# Tuning an antibody against a STAS domain protein

The target was a STAS domain-containing protein from Klenkia: MDDDDLPDLDAITSGSITVDGSTLVLAGDVDFALVNAWERSAQAVGDVERIDAERVTFMGSAGITLVIKIARAAEPRTVELVHPSRPALRPLQAMGVDKLLRVTP

The starting antibody Fv had these heavy and light chains: VH: EVKLVESGGGLVKLGGSLKLSCAASGFTFSLYIMSWVRQTPEKRLELVAAILGGDLYSYYPDTVKGLFTISRDNAKNTLYLQMSRLKSEDTALYYCTRLSDNPNKEQVMDYWGQGTSVTVSS VL: DIVLTQSTSSLSASLGDRVTITCRASQDIDDDLSWYQQRPDGTVKLLIYYASNLNSGVPSRFSGSGSGTDYSLTITNLEQEDIATYFCQQSNGGSGTTFGGGTKLEIK

Every structure here was modeled, and every effect on binding is a prediction rather than a measurement.

## The heavy-chain loops around F32, F58 and S61

The first trial, H:D101V/H:D110K, scored below the starting design. (H: and L: mark the antibody's heavy and light chains, each numbered sequentially; target residues have no prefix.) In CDR-H3, H:D101 had rested against F58 and hydrogen-bonded to the S61 backbone. Valine kept the F58 contact, but its side chain cannot form hydrogen bonds. That loss may have outweighed a new salt bridge from H:K110 to D2, though neither replacement was tested alone.

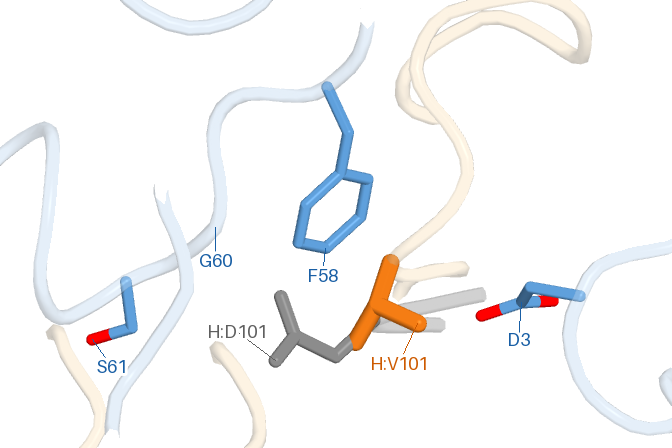
H:D101V near D3, F58, G60 and S61, with the old side chain in gray, the new one in orange and target residues in blue. The close-ups each come from a single predicted structure, whose polar contacts are dashed; the text goes by what most predictions agree on, which may be fewer bonds.

H:L31G/L:G94F was predicted to be damaging. In CDR-H1, H:L31 had leaned on P7 and F32, and glycine gave up both. The new phenylalanine in CDR-L3 settled against Q93, perhaps a poor exchange for that hydrophobic patch.

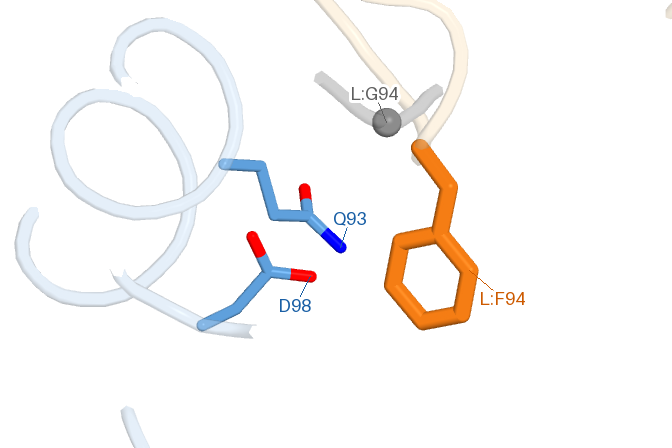
L:G94F beside target residues Q93 and D98.

With H:Y32I, the design was less likely to bind, by the model. Neither side chain made a lasting target contact from this CDR-H1 position, yet L:D30 lost its backbone hydrogen bond to R86 and L:D32 its salt bridge to R90. The effect may therefore have been indirect.

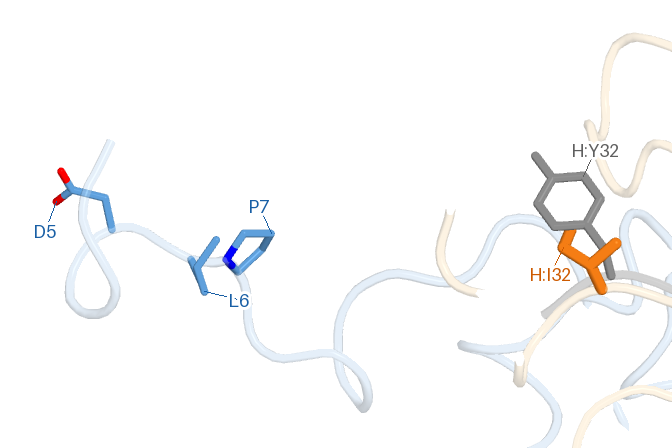
H:Y32I with target residues D5, L6 and P7.

## CDR-H2 and the loops surrounding M95

H:L56G/L:S91T scored below the current lead, still the starting design. The backbone of H:L56 in CDR-H2 had hydrogen-bonded to R72, whereas glycine held no stable contact. The binder shifted, and H:Y57 lost its bond to the M95 backbone. Threonine in CDR-L3 only grazed R90, much as serine had, so a loop loosened by glycine is a plausible explanation.

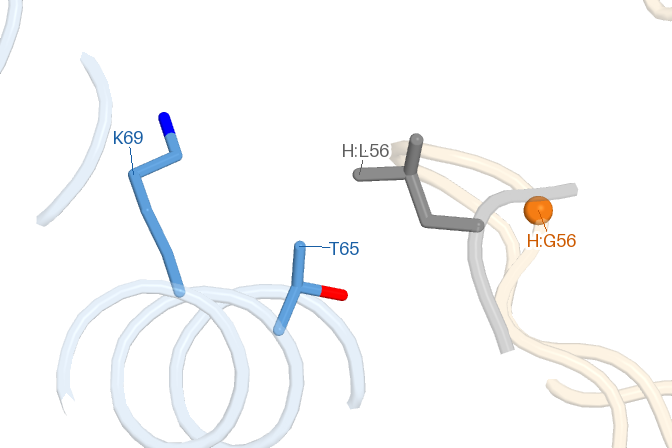
H:L56G near target residues T65 and K69.

The next trial, H:Y57I/H:K105R, was predicted to be severely damaging. H:Y57 had laid its ring against I68, M95 and V97 while hydrogen-bonding to the M95 backbone; H:K105 in CDR-H3 had no consistent partner. The variant could not be placed reliably on the target, leaving no new contacts to inspect. Losing the tyrosine was the likelier cause, but the pair could not establish that.

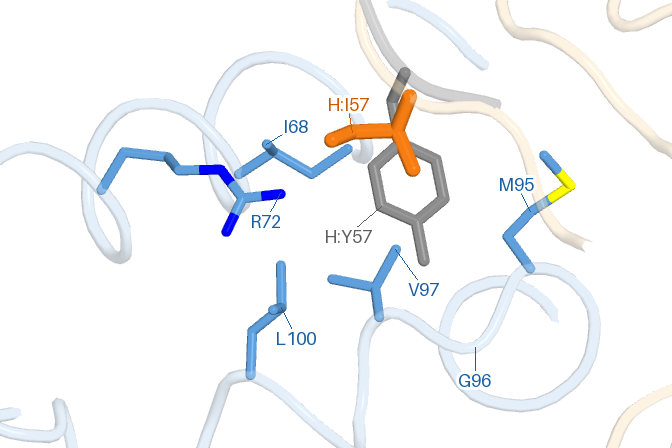
H:Y57I among target residues I68, M95, G96 and V97.

H:Q107M/L:G94S scored above the current lead and took its place. In CDR-H3, methionine kept glutamine's contacts with P91 and A94 and also reached M95, a sensible match of a flexible, nonpolar side chain to a nonpolar helix surface. Serine in CDR-L3 only brushed Q93, D98 and K99. Either replacement could have helped, and the gain came despite H:D101 losing its bond to S61.

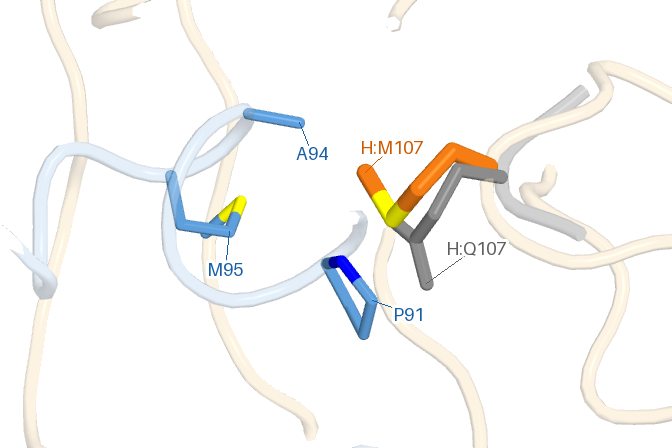
H:Q107M beside target residues P91, A94 and M95.

On this new background, H:Y57L made the design far less likely to bind, by the model. Leucine still touched I68, M95 and V97, but had no hydroxyl to offer the M95 backbone, and H:M107 lost its M95 contact too. Together with the isoleucine result, this suggested that hydrophobic bulk was insufficient here without tyrosine's ring shape, hydrogen bonding or both.

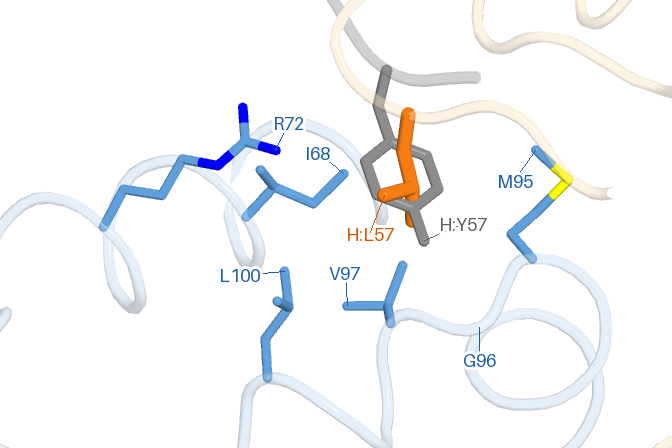
H:Y57L among target residues I68, M95, G96 and V97.

H:F27E/L:G93W scored far below the current lead. Tryptophan in CDR-L3 pressed against A94, which glycine had only skimmed, while neither residue at the CDR-H1 position engaged the target. These contacts did not explain the drop. A charge replacing an aromatic ring, or a bulky residue replacing glycine, might have strained the antibody's own loops.

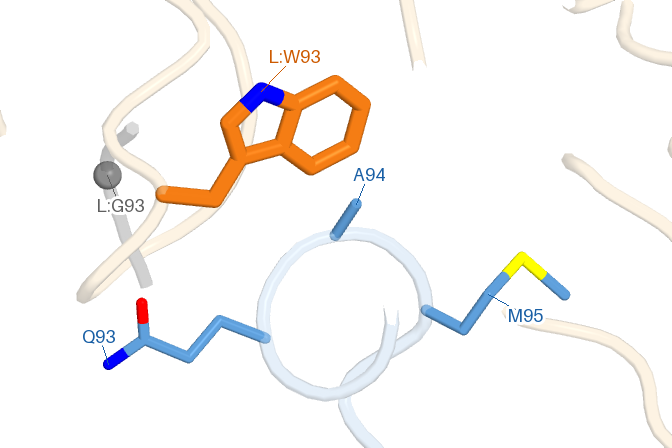
L:G93W next to target residues Q93, A94 and M95.

## CDR-H3 along F58

H:L31H/H:E106S was predicted to be advantageous, and both replacements were carried forward. Histidine preserved the F32 contact that glycine had lost earlier. H:E106 had lain against F58 and formed a salt bridge with R90, while the smaller serine made only glancing contact with R90 and P91. The salt bridge was apparently dispensable, although the contacts offered no clear reason for the gain.

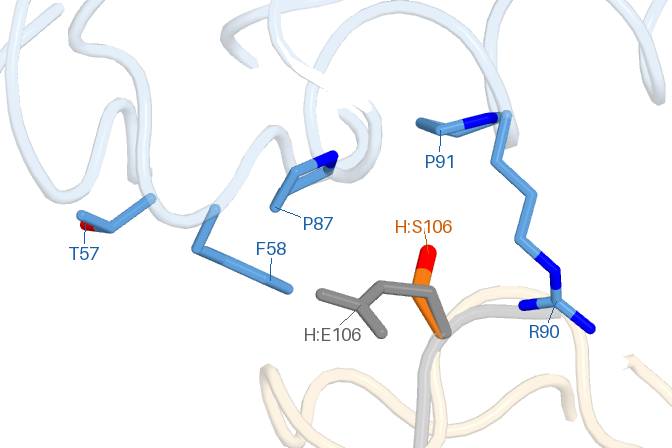
H:E106S with target residues F58, R90 and P91.

H:L99T scored above the current lead and was kept. Neither leucine nor threonine held on to the target from this spot near the base of CDR-H3. Farther along the loop, however, H:D101 regained its bond to the S61 backbone and H:S106 met F58. The smaller, polar residue may have helped by changing how the loop sat.

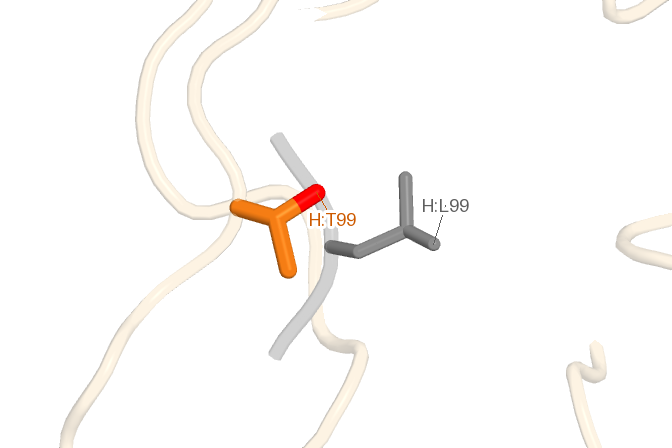
H:L99T, with no target residue close enough to be drawn.

By the model, H:P103Y left the design much less likely to bind. Proline had fitted against D29 and F58, whereas tyrosine scarcely reached T57 and F58. H:D101 picked up F58, but the contacts gained in the previous trial disappeared. Proline restricts the backbone, so it probably helped hold CDR-H3 in a shape that suited this surface.

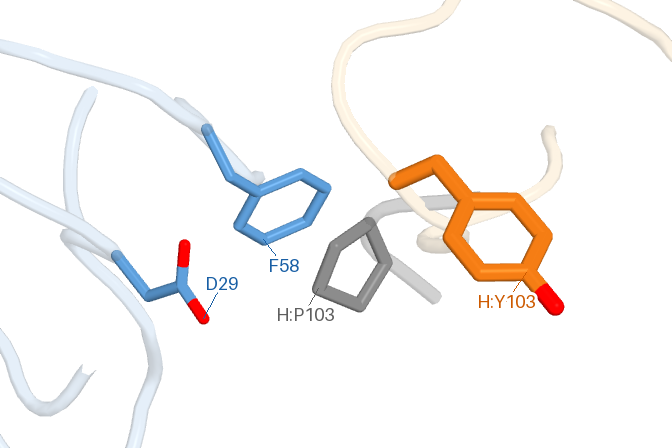
H:P103Y beside target residues D29 and F58.

## The light chain at R86 and R90

L:D32E/L:N92H was predicted to be damaging. In CDR-L1, the longer glutamate kept aspartate's salt bridge to R90 and added one to R86. In CDR-L3, histidine hydrogen-bonded to R86, which asparagine had only brushed. Meanwhile, H:L56 lost its bond to R72 and H:D101 its bond to S61, so the local gains may have come at the heavy chain's expense.

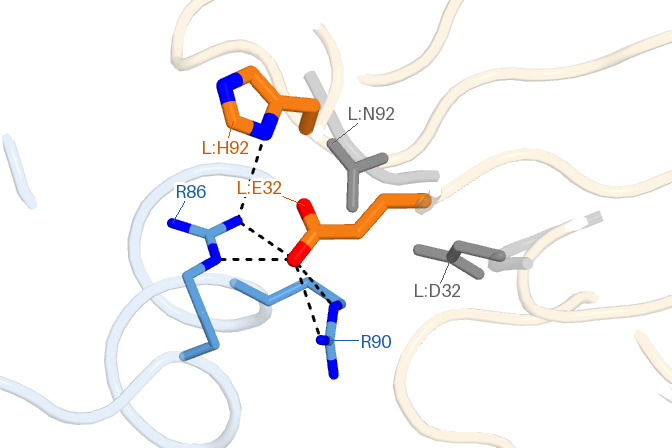
L:D32E/L:N92H with target residues R86 and R90.

Tried alone, L:S91T was predicted to be tolerated, scoring about level with the current lead, and was not adopted. Threonine turned a faint contact with R90 into backbone and side-chain hydrogen bonds, but L:Y50 lost its own bond to that arginine, possibly an even trade. This also pointed toward H:L56G as the trouble in the earlier pair, although the background had since changed.

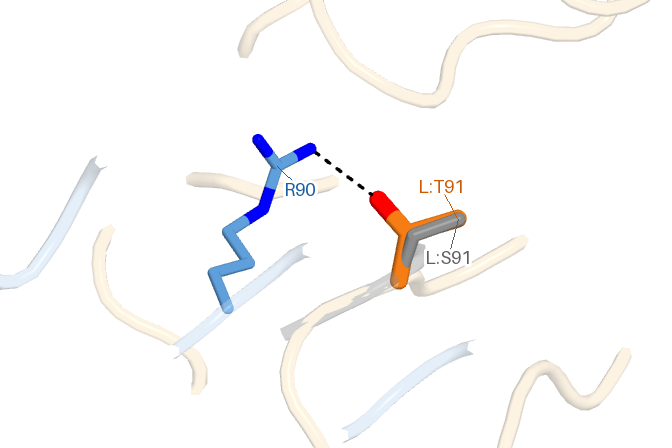
L:S91T beside target residue R90.

## The target's acidic N-terminus and the S61 region

H:F27Y scored about the same as the current lead, which stayed unchanged. Both rings only grazed D2 from CDR-H1, so the added hydroxyl seemed to have little to do.

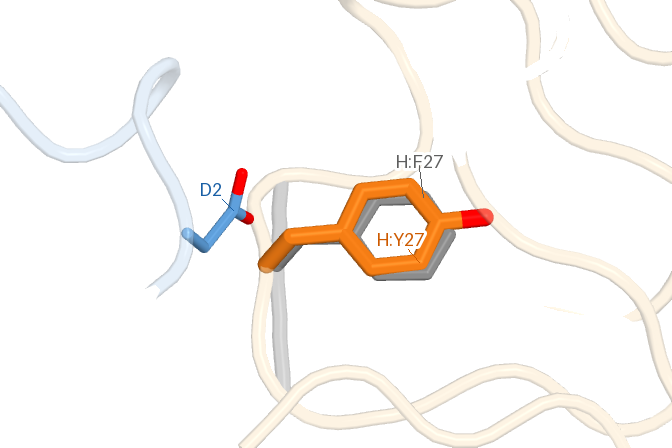
H:F27Y near target residue D2.

H:Y32H/H:I33L/H:K105E was predicted to be strongly damaging. In the current lead, H:Y32 lay against D4 and hydrogen-bonded to it, and H:K105 formed a salt bridge with D3. Histidine and glutamate gave up those interactions, and the acidic N-terminus would be expected to repel the new negative charge. Leucine kept H:I33's contact with M95 but lost S61. With so much changed, no single replacement could be blamed.

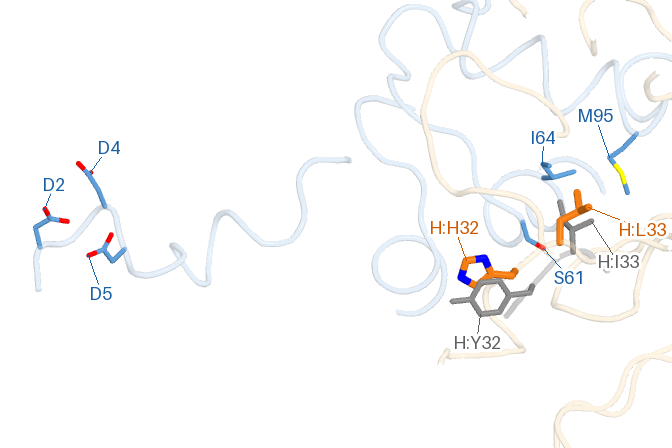
H:Y32H/H:I33L with target residues D4, S61, I64 and M95.

H:L56S/H:D101E/L:G96Q made the design more likely to bind, by the model, and became the current lead. Serine lost leucine's contact with K69 but, unlike glycine, kept the backbone bond to R72. Glutamate gave up a backbone bond to D4, retained the bond to S61 and nestled against G60. Glutamine in CDR-L3 found no stable partner where glycine had skimmed A94. Nearby, L:S91 gained hydrogen bonds to R90 and L:N92 a backbone bond to R86, while across the interface H:I33 lost M95. The credit belonged to the replacements as a set.

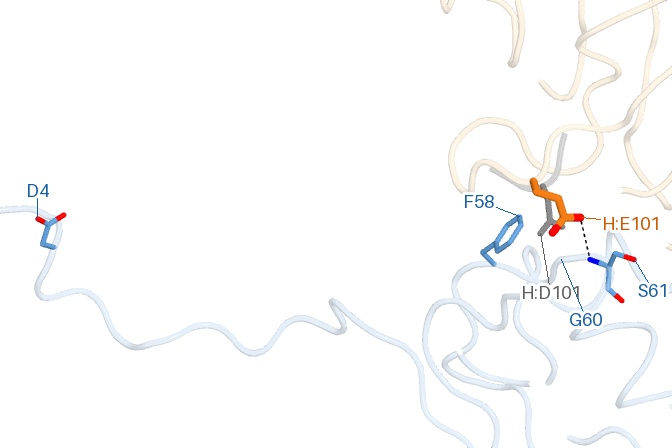
H:D101E among target residues D4, F58, G60 and S61.

## The whole interface

The best design combined H:L31H/H:L56S/H:L99T/H:D101E/H:E106S/H:Q107M with L:G94S/L:G96Q. It scored far above the start, with a confidently predicted interface.

Its sequences were: VH: EVKLVESGGGLVKLGGSLKLSCAASGFTFSHYIMSWVRQTPEKRLELVAAILGGDSYSYYPDTVKGLFTISRDNAKNTLYLQMSRLKSEDTALYYCTRTSENPNKSMVMDYWGQGTSVTVSS VL: DIVLTQSTSSLSASLGDRVTITCRASQDIDDDLSWYQQRPDGTVKLLIYYASNLNSGVPSRFSGSGSGTDYSLTITNLEQEDIATYFCQQSNGSSQTTFGGGTKLEIK

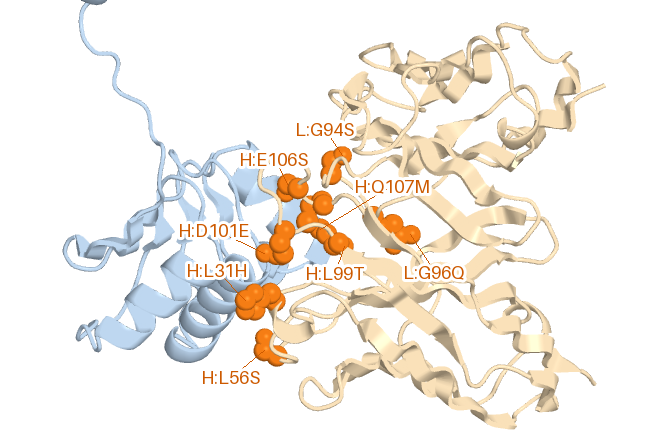
The final complex, with the target in pale blue, the binder in pale orange and side chains that differ from the start as orange spheres.

Against this target, the predictions favor a hydrophobic center edged with hydrogen bonds. The clearest preference was for H:Y57, which covered I68, M95 and V97 and bonded to the backbones of M95 and G96. H:A50, H:L52 and H:Y59 also gathered around M95, though they were never varied. Around this center, the favored design had a side chain large enough to reach F32 at H:H31, a branched one against S61 at H:I33, and a backbone positioned for R72 at H:S56.

In CDR-H3, the predictions favor rigid H:P103 against D29 and F58, and small, polar H:T99 at the loop's base. An acid at H:E101 bonding to the S61 backbone, small H:S106 beside F58 and nonpolar H:M107 against R90 and P91 also fitted, although each arrived with other replacements. On the light chain, the short acids L:D30 and L:D32 complemented the positive R86 and R90 patch, supported by hydrogen bonds from L:S91 and L:N92.

The predictions argue against aliphatic substitutes for H:Y57 or H:Y32 and a bulky ring in place of H:P103. Less certainly, since these came in pairs, they disfavor glycine at heavy-chain positions 31 and 56 and large aromatics at light-chain positions 93 and 94. Extra salt bridges did not guarantee a predicted gain, so weigh each new contact against what it disturbs elsewhere.